How can a binder settle onto a surface that mixes acidic side chains, greasy patches and exposed loop backbone? Every polar group it strips of water needs a new partner, and the shapes must still fit. Here the target is a cupin from Enterobacteriaceae, and the binder is a nanobody.

Target sequence: MEINSVYRIAAGLEQVWQSRVLGAVGNSAIKVIKMGGEGIAAEAHDDFDELLLVLEGALPLVIDGRRFNLAAGDYCFVPKGAVHHVPAGSFGTLLLVDIRDAPLD

Starting nanobody: QVQLQESGGGLVQAGGSLRLSCAASGQTSILGRMGWFRQAPGKEREFVALIKLKNDKTYYADSVQGRFTISRDNAETTVYLQMNSLKPEDTAVYYCAATDKRYRGMSGYYPYWGQGTQVTVSS

Predicted structure:
């Protein structure tokens, strides 16, 4: 058992929106992401649900055409199949929970 | 790394068809999904279609469902967008984009983009 810092791990990521797996609980994978840049382009789908939790910073998020602004401590679930994207202006550290063994690709 | 090159754009009358191609070169084995996005003047870039390279599963924006078909060559990393029943509102620069299966985050992160090809649909 080791104690680790998600902030140190995120700071070490070379690219924004690159994820690092922190661990797994059952069939769920827990990942950390450094946010930033131009965000994420809209896309029509996923095959699994995602939990997004902002640990630090801000996440502008559009889901099914509805705009949300998440600050540190905010979370939301993105159900599979929901069209979502991240506009420019995100920054900080995002915790992501999705399925354990599934790269989408 | 990976380079994407679109081709097949042009001018077409409403009701017509065009087929766009996107050829990927370089380290194409790292690609997870390839897709098409478009941007009309003064509007945000929007998703059009994608195909998962692992299993050829496809997804479409509501605005093009039933009119556009994304496909790929099984032997090469080339993706096509067949656009039928074109409308003036389909006028845009169309971009090919691809995900990198090594650098996954939230769905929809596309680090690789082509330079775009213009599609103009006259009324």
């Amino acid at each position: 058992m080791e104690i680790n810092s998600v902030y140190r791990i995120a700071a070490g990521l070379e690219q924004v929106w690159q994820s690092r797996v922190l661990g797994a609980v059952g069939n769920s994978a827990i990942k950390v992401i450094k946010m930033g840049g131009e965000g994420i382009a809209a896309e029509a789908h996923d095959d699994f649900d995602e939990l997004l939790l902002v640990l630090e910073g801000a996440l502008p998020l559009v889901i099914d055409g509805r705009r949300f602004n998440l600050a540190a401590g905010d979370y939301c679930f993105v159900p599979k199949g929901a069209v979502h994207h991240v506009p420019a202006g995100s920054f900080g550290t995002l915790l992501l929970v999705d399925i354990r063994d599934a790269p989408l690709d | 790394q990976v380079q994407l090159q679109e081709s097949g754009g042009g001018l077409v009358q409403a009701g017509g068809s065009l087929r766009l191609s996107c050829a990927a070169s370089g380290q194409t084995s790292i690609l997870g999904r390839m897709g098409w996005f478009r941007q009309a003047p003064g509007k945000e870039r929007e998703f059009v279609a994608l195909i998962k390279l692992k299993n050829d599963k496809t997804y479409y924006a509501d605005s093009v469902q039933g009119r556009f078909t994304i496909s790929r060559d099984n032997a090469e990393t080339t993706v096509y967008l067949q656009m039928n029943s074109l409308k003036p509102e389909d006028t845009a620069v169309y971009y090919c984009a691809a995900t990198d299966k090594r650098y996954r985050g939230m769905s929809g992160y596309y680090p690789y983009w082509g330079q775009g090809t213009q599609v103009t649909v006259s009324s």

All structures and effects on binding are computed predictions, not measurements. Residues are numbered sequentially along each chain, without an antibody numbering scheme. Each trial changes the running best, initially the starting nanobody.

## Trial 1: Three CDR3 positions

The binder's Gly105 grazes the target's Trp17 and Ser19, Tyr109 rests on the target's Trp17 and Ile40, and Tyr110 packs and hydrogen-bonds with the target's Glu43. Would changing glycine 105 to asparagine, tyrosine 109 to phenylalanine and tyrosine 110 to methionine be an upgrade for binding?

Result: No, a predicted downgrade, with no reliable pose. Losing the tyrosine hydroxyls may matter, but the three effects cannot be separated.

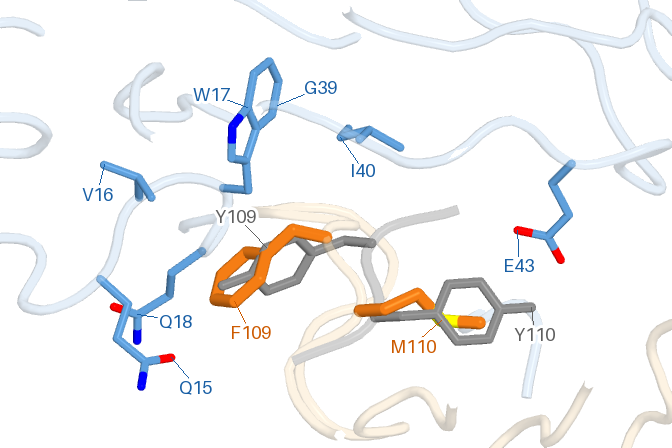
Tyrosine 109 to phenylalanine and tyrosine 110 to methionine, overlaid on the earlier pose near Trp17, Ile40 and Glu43, with old side chains gray, new ones orange and target residues blue. Only one of the repeated predictions is pictured each time, with dashes for its possible hydrogen bonds; a bond that most other predictions lack is treated as absent in the text.

## Trial 2: Position 110

The binder's Tyr110 hydrogen-bonds to the target's Glu43. Does changing tyrosine 110 to tryptophan tighten or loosen the modelled complex?

Result: It loosens it, leaving the placement uncertain. The larger ring probably cannot reproduce tyrosine's bonding geometry.

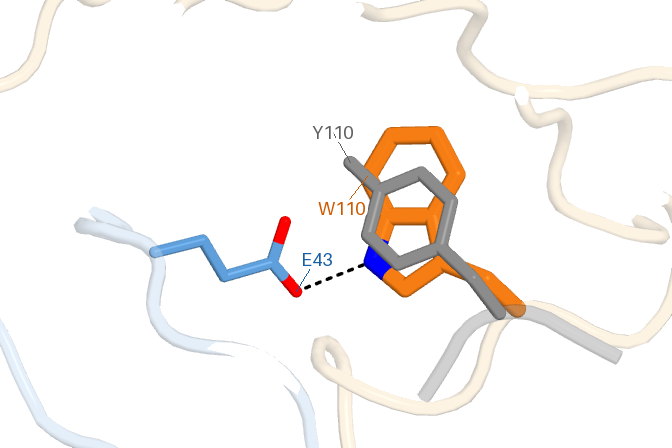
Tyrosine 110 to tryptophan, beside the target's Glu43.

## Trial 3: Position 99

The binder's Thr99 hydrogen-bonds to the target's Asp105. Does changing threonine 99 to glutamate undermine the running best?

Result: Yes, predicted binding suffers and no convincing pose emerges. Two neighboring carboxylates would likely repel.

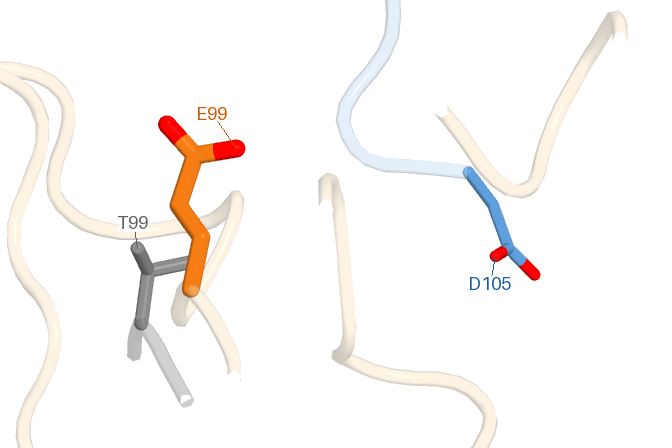
Threonine 99 to glutamate, beside the target's Asp105.

## Trial 4: Position 32

The binder's Gly32, in CDR1, only brushes the target's Asp105. Suppose we change glycine 32 to alanine: is that an upgrade?

Result: No, a computed downgrade, without a dependable pose. So faint a contact does not explain it, though the loop may need glycine's flexibility.

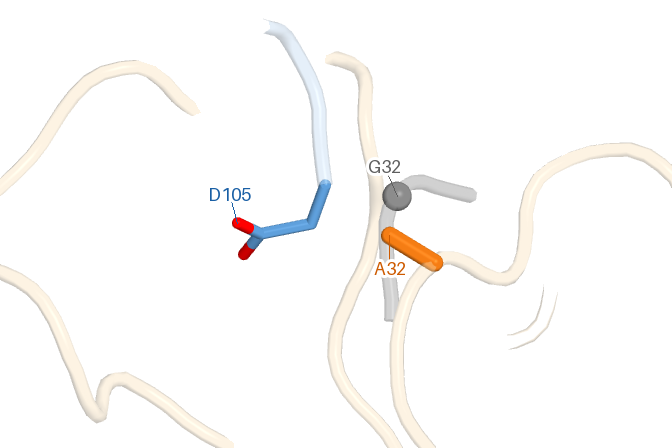
Glycine 32 to alanine, near the target's Asp105.

## Trial 5: Three loops

The binder's Arg33 forms salt bridges with the target's Glu43 and Asp105, Lys52 has no lasting contact, and Ser107 hydrogen-bonds to the target's Asp46. Does changing arginine 33 to lysine, lysine 52 to serine and serine 107 to lysine tighten or loosen the complex?

Result: It tightens the modelled complex, and all three changes are kept. The pose shifts. Lys33 pairs with the target's Glu43 and bonds to its Ala44 backbone, while Lys107 lies against its Glu43, His45 and Phe48. The binder's Lys54 and Asn55 gain the target's Asp47 and Asp46, respectively, though Thr99 and Arg104 lose hydrogen bonds. The redistributed charge may suit the acidic surface, but the credit belongs to the set.

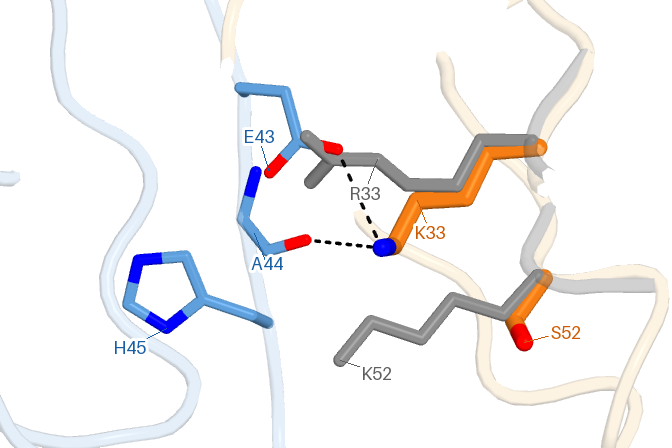
Arginine 33 to lysine and lysine 52 to serine, with the old binder overlaid on the new pose near the target's Glu43, Ala44 and His45.

## Trial 6: Position 50

The binder's Leu50, in CDR2, leans on the target's Glu43. Does changing leucine 50 to glycine undermine the running best?

Result: Yes, severely in the prediction, which finds no trustworthy pose. Removing the side chain probably leaves a gap and weakens support for the neighboring loops.

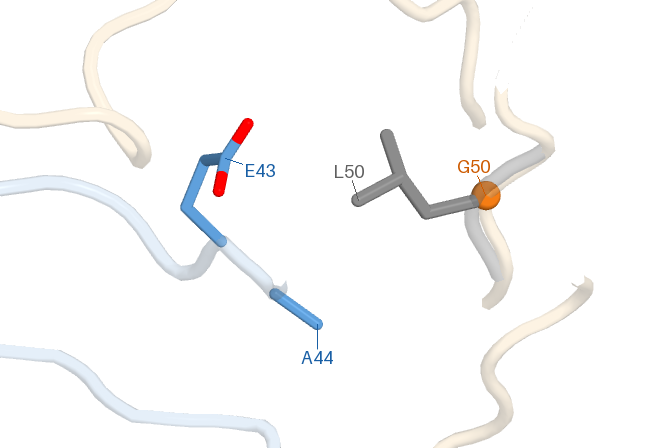
Leucine 50 to glycine, overlaid on the earlier pose near the target's Glu43 and Ala44.

## Trial 7: Position 103

The binder's Tyr103 packs against the target's Gln18 and hydrogen-bonds to its Trp17 backbone. Would changing tyrosine 103 to leucine be an upgrade?

Result: Yes, a predicted upgrade, and it is kept. Leu103 makes no steady contact, and the binder's Lys33 and Leu50 let go of the target's Glu43. However, the binder's Gly105 and Lys107 gain backbone-to-backbone hydrogen bonds with the target's Ser19 and Trp17, respectively. Removing the ring may let CDR3 settle against that loop.

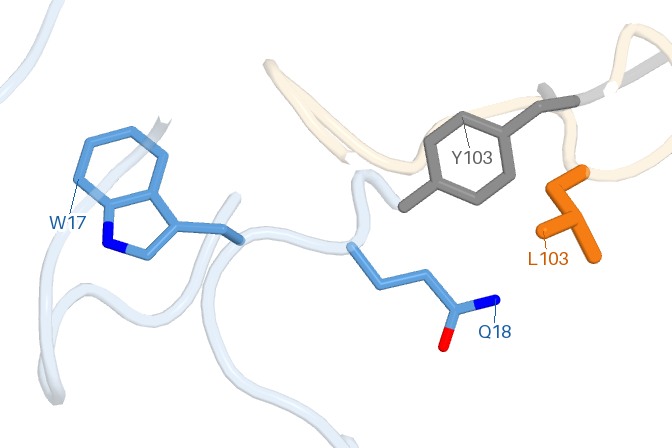
Tyrosine 103 to leucine, near the target's Trp17 and Gln18.

## Trial 8: Position 105

The binder's Gly105 bonds through its backbone to the target's Ser19. Does changing glycine 105 to serine tighten or loosen the modelled complex?

Result: It tightens it, and serine stays. Ser105 preserves those bonds and adds one to the target's Gln18, while the binder's Lys107 reaches the target's Leu96. A small hydroxyl seems to add a partner without crowding the backbone.

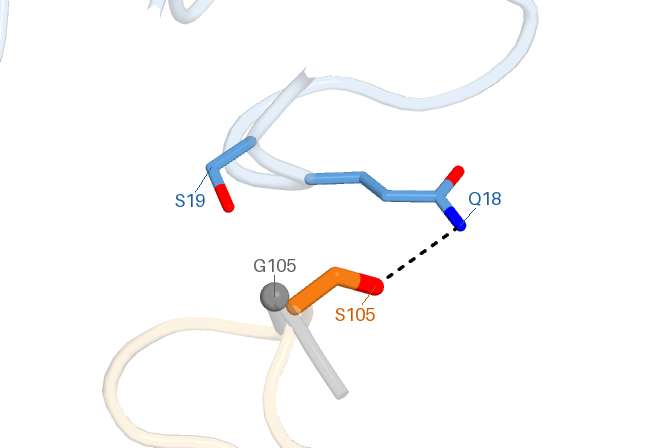
Glycine 105 to serine, beside the target's Gln18 and Ser19.

## Trial 9: Position 59

The binder's Tyr59 covers the target's Ala44, Gly81 and Val83. Does changing tyrosine 59 to alanine undermine the running best?

Result: Yes, predicted binding falls sharply. Ala59 touches only Ala44 on the target. The pose shifts, gaining contacts with the target's Glu43 and Gln18 but losing others with its Val83 and Asp46. The broad ring likely steadies this side of the interface.

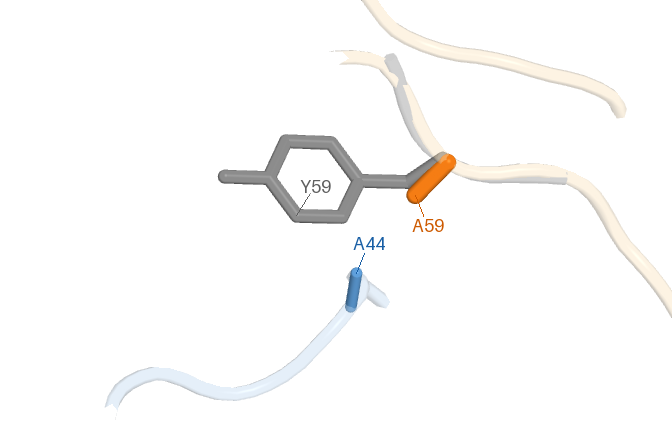
Tyrosine 59 to alanine, with the old binder overlaid on the new pose near the target's Ala44.

## Trial 10: Position 107

The binder's Lys107 now packs against the target's Trp17, Ile33, Ile40 and Leu96, forms salt bridges with its Glu43 and Glu50, and hydrogen-bonds to its His45. Would changing lysine 107 to valine be an upgrade?

Result: No, a computed downgrade. Valine retains only the contacts with the target's Trp17 and Ile40, including the backbone bond. The pocket appears to favor a long hydrocarbon stem with a positive tip.

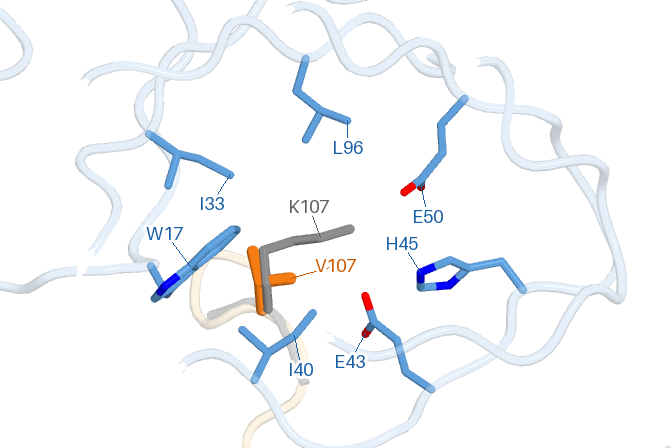
Lysine 107 to valine, among the target's Trp17, Ile33, Ile40, Glu43, His45, Glu50 and Leu96.

## Trial 11: Position 52

The binder's Ser52 has no persistent contact with the target. Does changing serine 52 to aspartate tighten or loosen the complex?

Result: Neither; predicted binding is about the same, and serine remains. Asp52 also finds no partner, which may explain why its charge is tolerated, although the binder's Asn55 loses its bond to the target's Asp46.

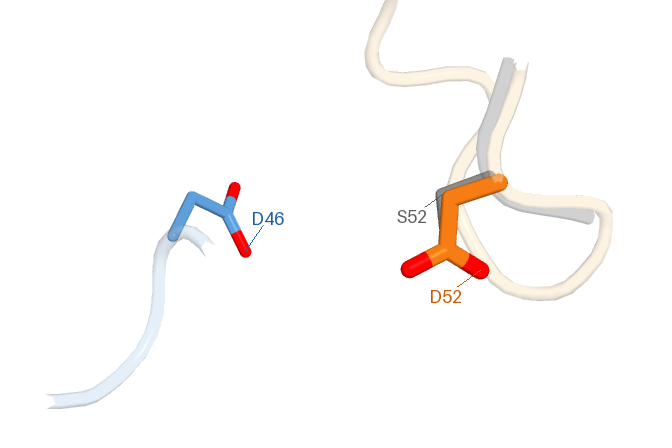
Serine 52 to aspartate, near the target's Asp46.

## Trial 12: Position 108

The backbone of the binder's Gly108 hydrogen-bonds to the target's Ala41 and Glu43. Does changing glycine 108 to alanine undermine the running best?

Result: Yes, in the model it does. Alanine packs against the target's Ile40 and Glu43 but loses the Ala41 bond, and the binder's Ser105 and Lys107 each shed a contact. Even a methyl group seems to nudge the loop out of place.

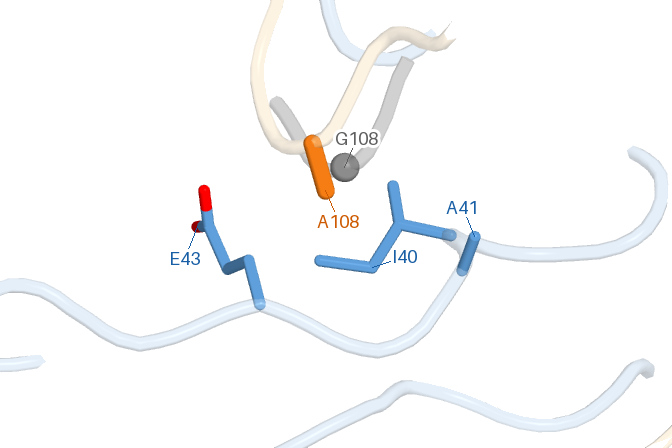
Glycine 108 to alanine, beside the target's Ile40, Ala41 and Glu43.

## Trial 13: Positions 33, 52 and 105

The binder's Lys33 skims the target's Ala44, Ser52 has no steady partner, and Ser105 bonds to the target's Gln18 and Ser19. Would changing lysine 33 to arginine, serine 52 to lysine and serine 105 to glycine be an upgrade?

Result: No, a large predicted downgrade. Arg33 and Lys52 both reach the target's Asp105, and Lys52 also pairs with its Asp46, but Gly105 loses the bond to its Gln18. Trial 8 suggests that glycine accounts for some of the loss, and the added salt bridges do not rescue the design.

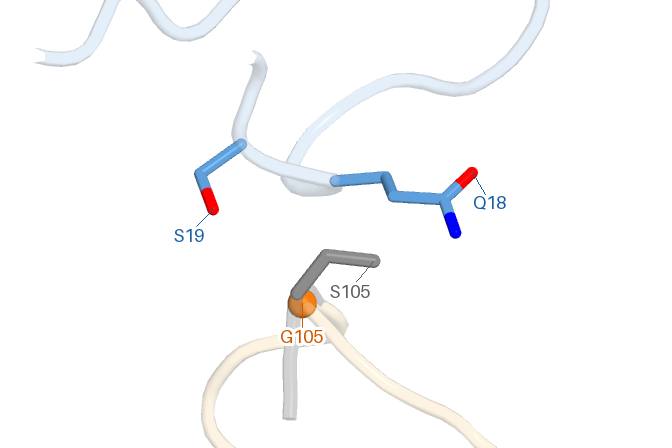
Serine 105 to glycine, beside the target's Gln18 and Ser19.

## Trial 14: Positions 33, 55 and 107

The binder's Lys33 is just within reach of the target's Ala44, Asn55 bonds to the target's Asp46, and Lys107 pairs with the target's Glu43 and Glu50. Does changing lysine 33 to arginine, asparagine 55 to serine and lysine 107 to aspartate tighten or loosen the modelled complex?

Result: It loosens it greatly, and the pose becomes uncertain. An aspartate facing two glutamates is a plausible cause, though it is not tested alone.

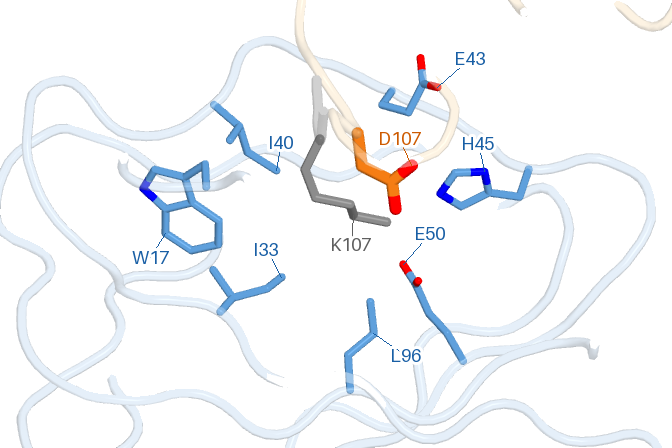
Lysine 107 to aspartate, among the target's Trp17, Ile40, Glu43, His45 and Glu50.

## Trial 15: Positions 99, 105 and 106

The binder's Thr99 now lacks a steady contact, Ser105 bonds to the target's Gln18 and Ser19, and Met106 rests on that same Gln18. Does changing threonine 99 to arginine, serine 105 to glycine and methionine 106 to leucine undermine the running best?

Result: Yes, predicted binding is far weaker, with no credible pose. Losing serine's hydroxyl probably contributes, but the shares of the other changes are unknown.

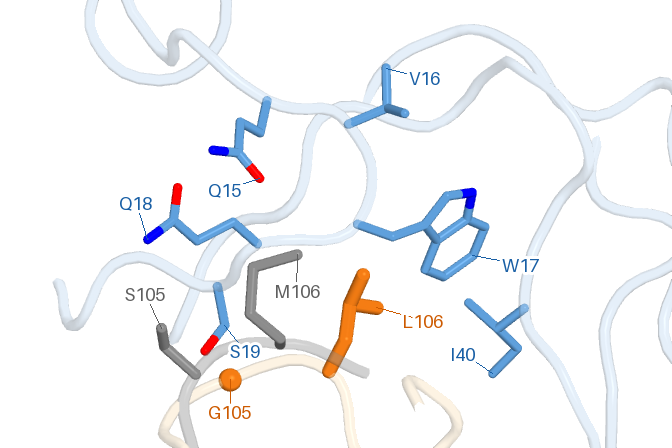
Methionine 106 to leucine and serine 105 to glycine, overlaid on the earlier pose near the target's Trp17, Gln18 and Ser19.

## Trial 16: Position 52 again

The binder's Ser52 still has no regular partner on the target. Would changing serine 52 to arginine be an upgrade?

Result: No, a steep computed downgrade. Arg52 hardly reaches the target's Asp105, and the pose shifts. The binder's Lys33 gains salt bridges, but contacts with the target's Val83 and Asp46 are lost. Since serine and aspartate are both tolerated, a long, positive side chain may fit poorly here.

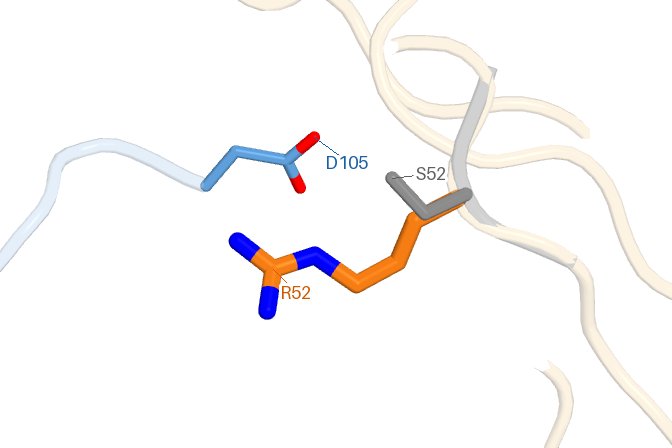
Serine 52 to arginine, with the old binder overlaid on the new pose near the target's Asp105.

## Trial 17: Position 54

The binder's Lys54 forms a salt bridge with the target's Asp47. Does changing lysine 54 to arginine tighten or loosen the modelled complex?

Result: It tightens it, and arginine is kept. Arg54 bridges the target's Asp47 and Asp105 and packs against its Pro103. The binder's Lys33 and Ser52 also engage that Asp105, while Tyr59 and Arg104 each give up a contact. Arginine's broad charged group probably serves both acids better than lysine's single amine can.

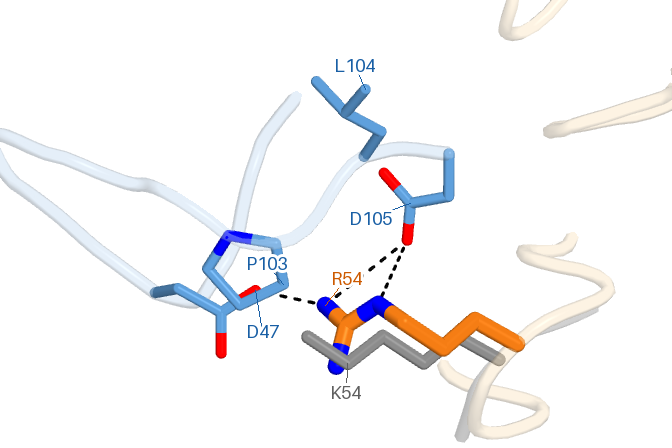
Lysine 54 to arginine, among the target's Asp47, Pro103, Leu104 and Asp105.

## What this target wants

The best design comes from trial 17 and carries Lys33, Ser52, Arg54, Leu103, Ser105 and Lys107. It is predicted to bind far better than the starting nanobody, with a confidently modelled interface.

Final sequence: QVQLQESGGGLVQAGGSLRLSCAASGQTSILGKMGWFRQAPGKEREFVALISLRNDKTYYADSVQGRFTISRDNAETTVYLQMNSLKPEDTAVYYCAATDKRLRSMKGYYPYWGQGTQVTVSS

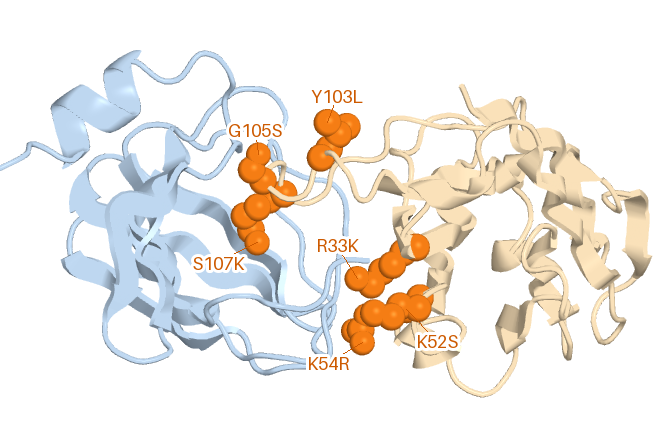
The final complex, with the target pale blue, the binder pale orange and side chains that differ from the start as orange spheres.

The predictions favor precisely placed positive charge. The binder's Lys107 runs past the target's Trp17, Ile33 and Ile40 to reach its Glu43 and Glu50. The binder's Arg54 spans the target's Asp47 and Asp105, with Lys33 also meeting that aspartate at the target's end.

They also favor a CDR3 that pairs closely with the target's backbone, with serine at binder position 105, glycine at 108 and leucine rather than tyrosine at 103. Elsewhere in the binder, they favor keeping the bulk of Leu50 and Tyr59 and a short side chain at 52. In the starting pose, Gly32, Thr99 and Tyr110 each fare better than the replacements tried.

What to avoid, by these predictions, is a short, uncharged or acidic side chain at binder position 107, crowding at 108, stripping the side chains at 50 or 59, and a long basic residue at 52. On this acidic target, an extra salt bridge appears to help only when the surrounding fit survives.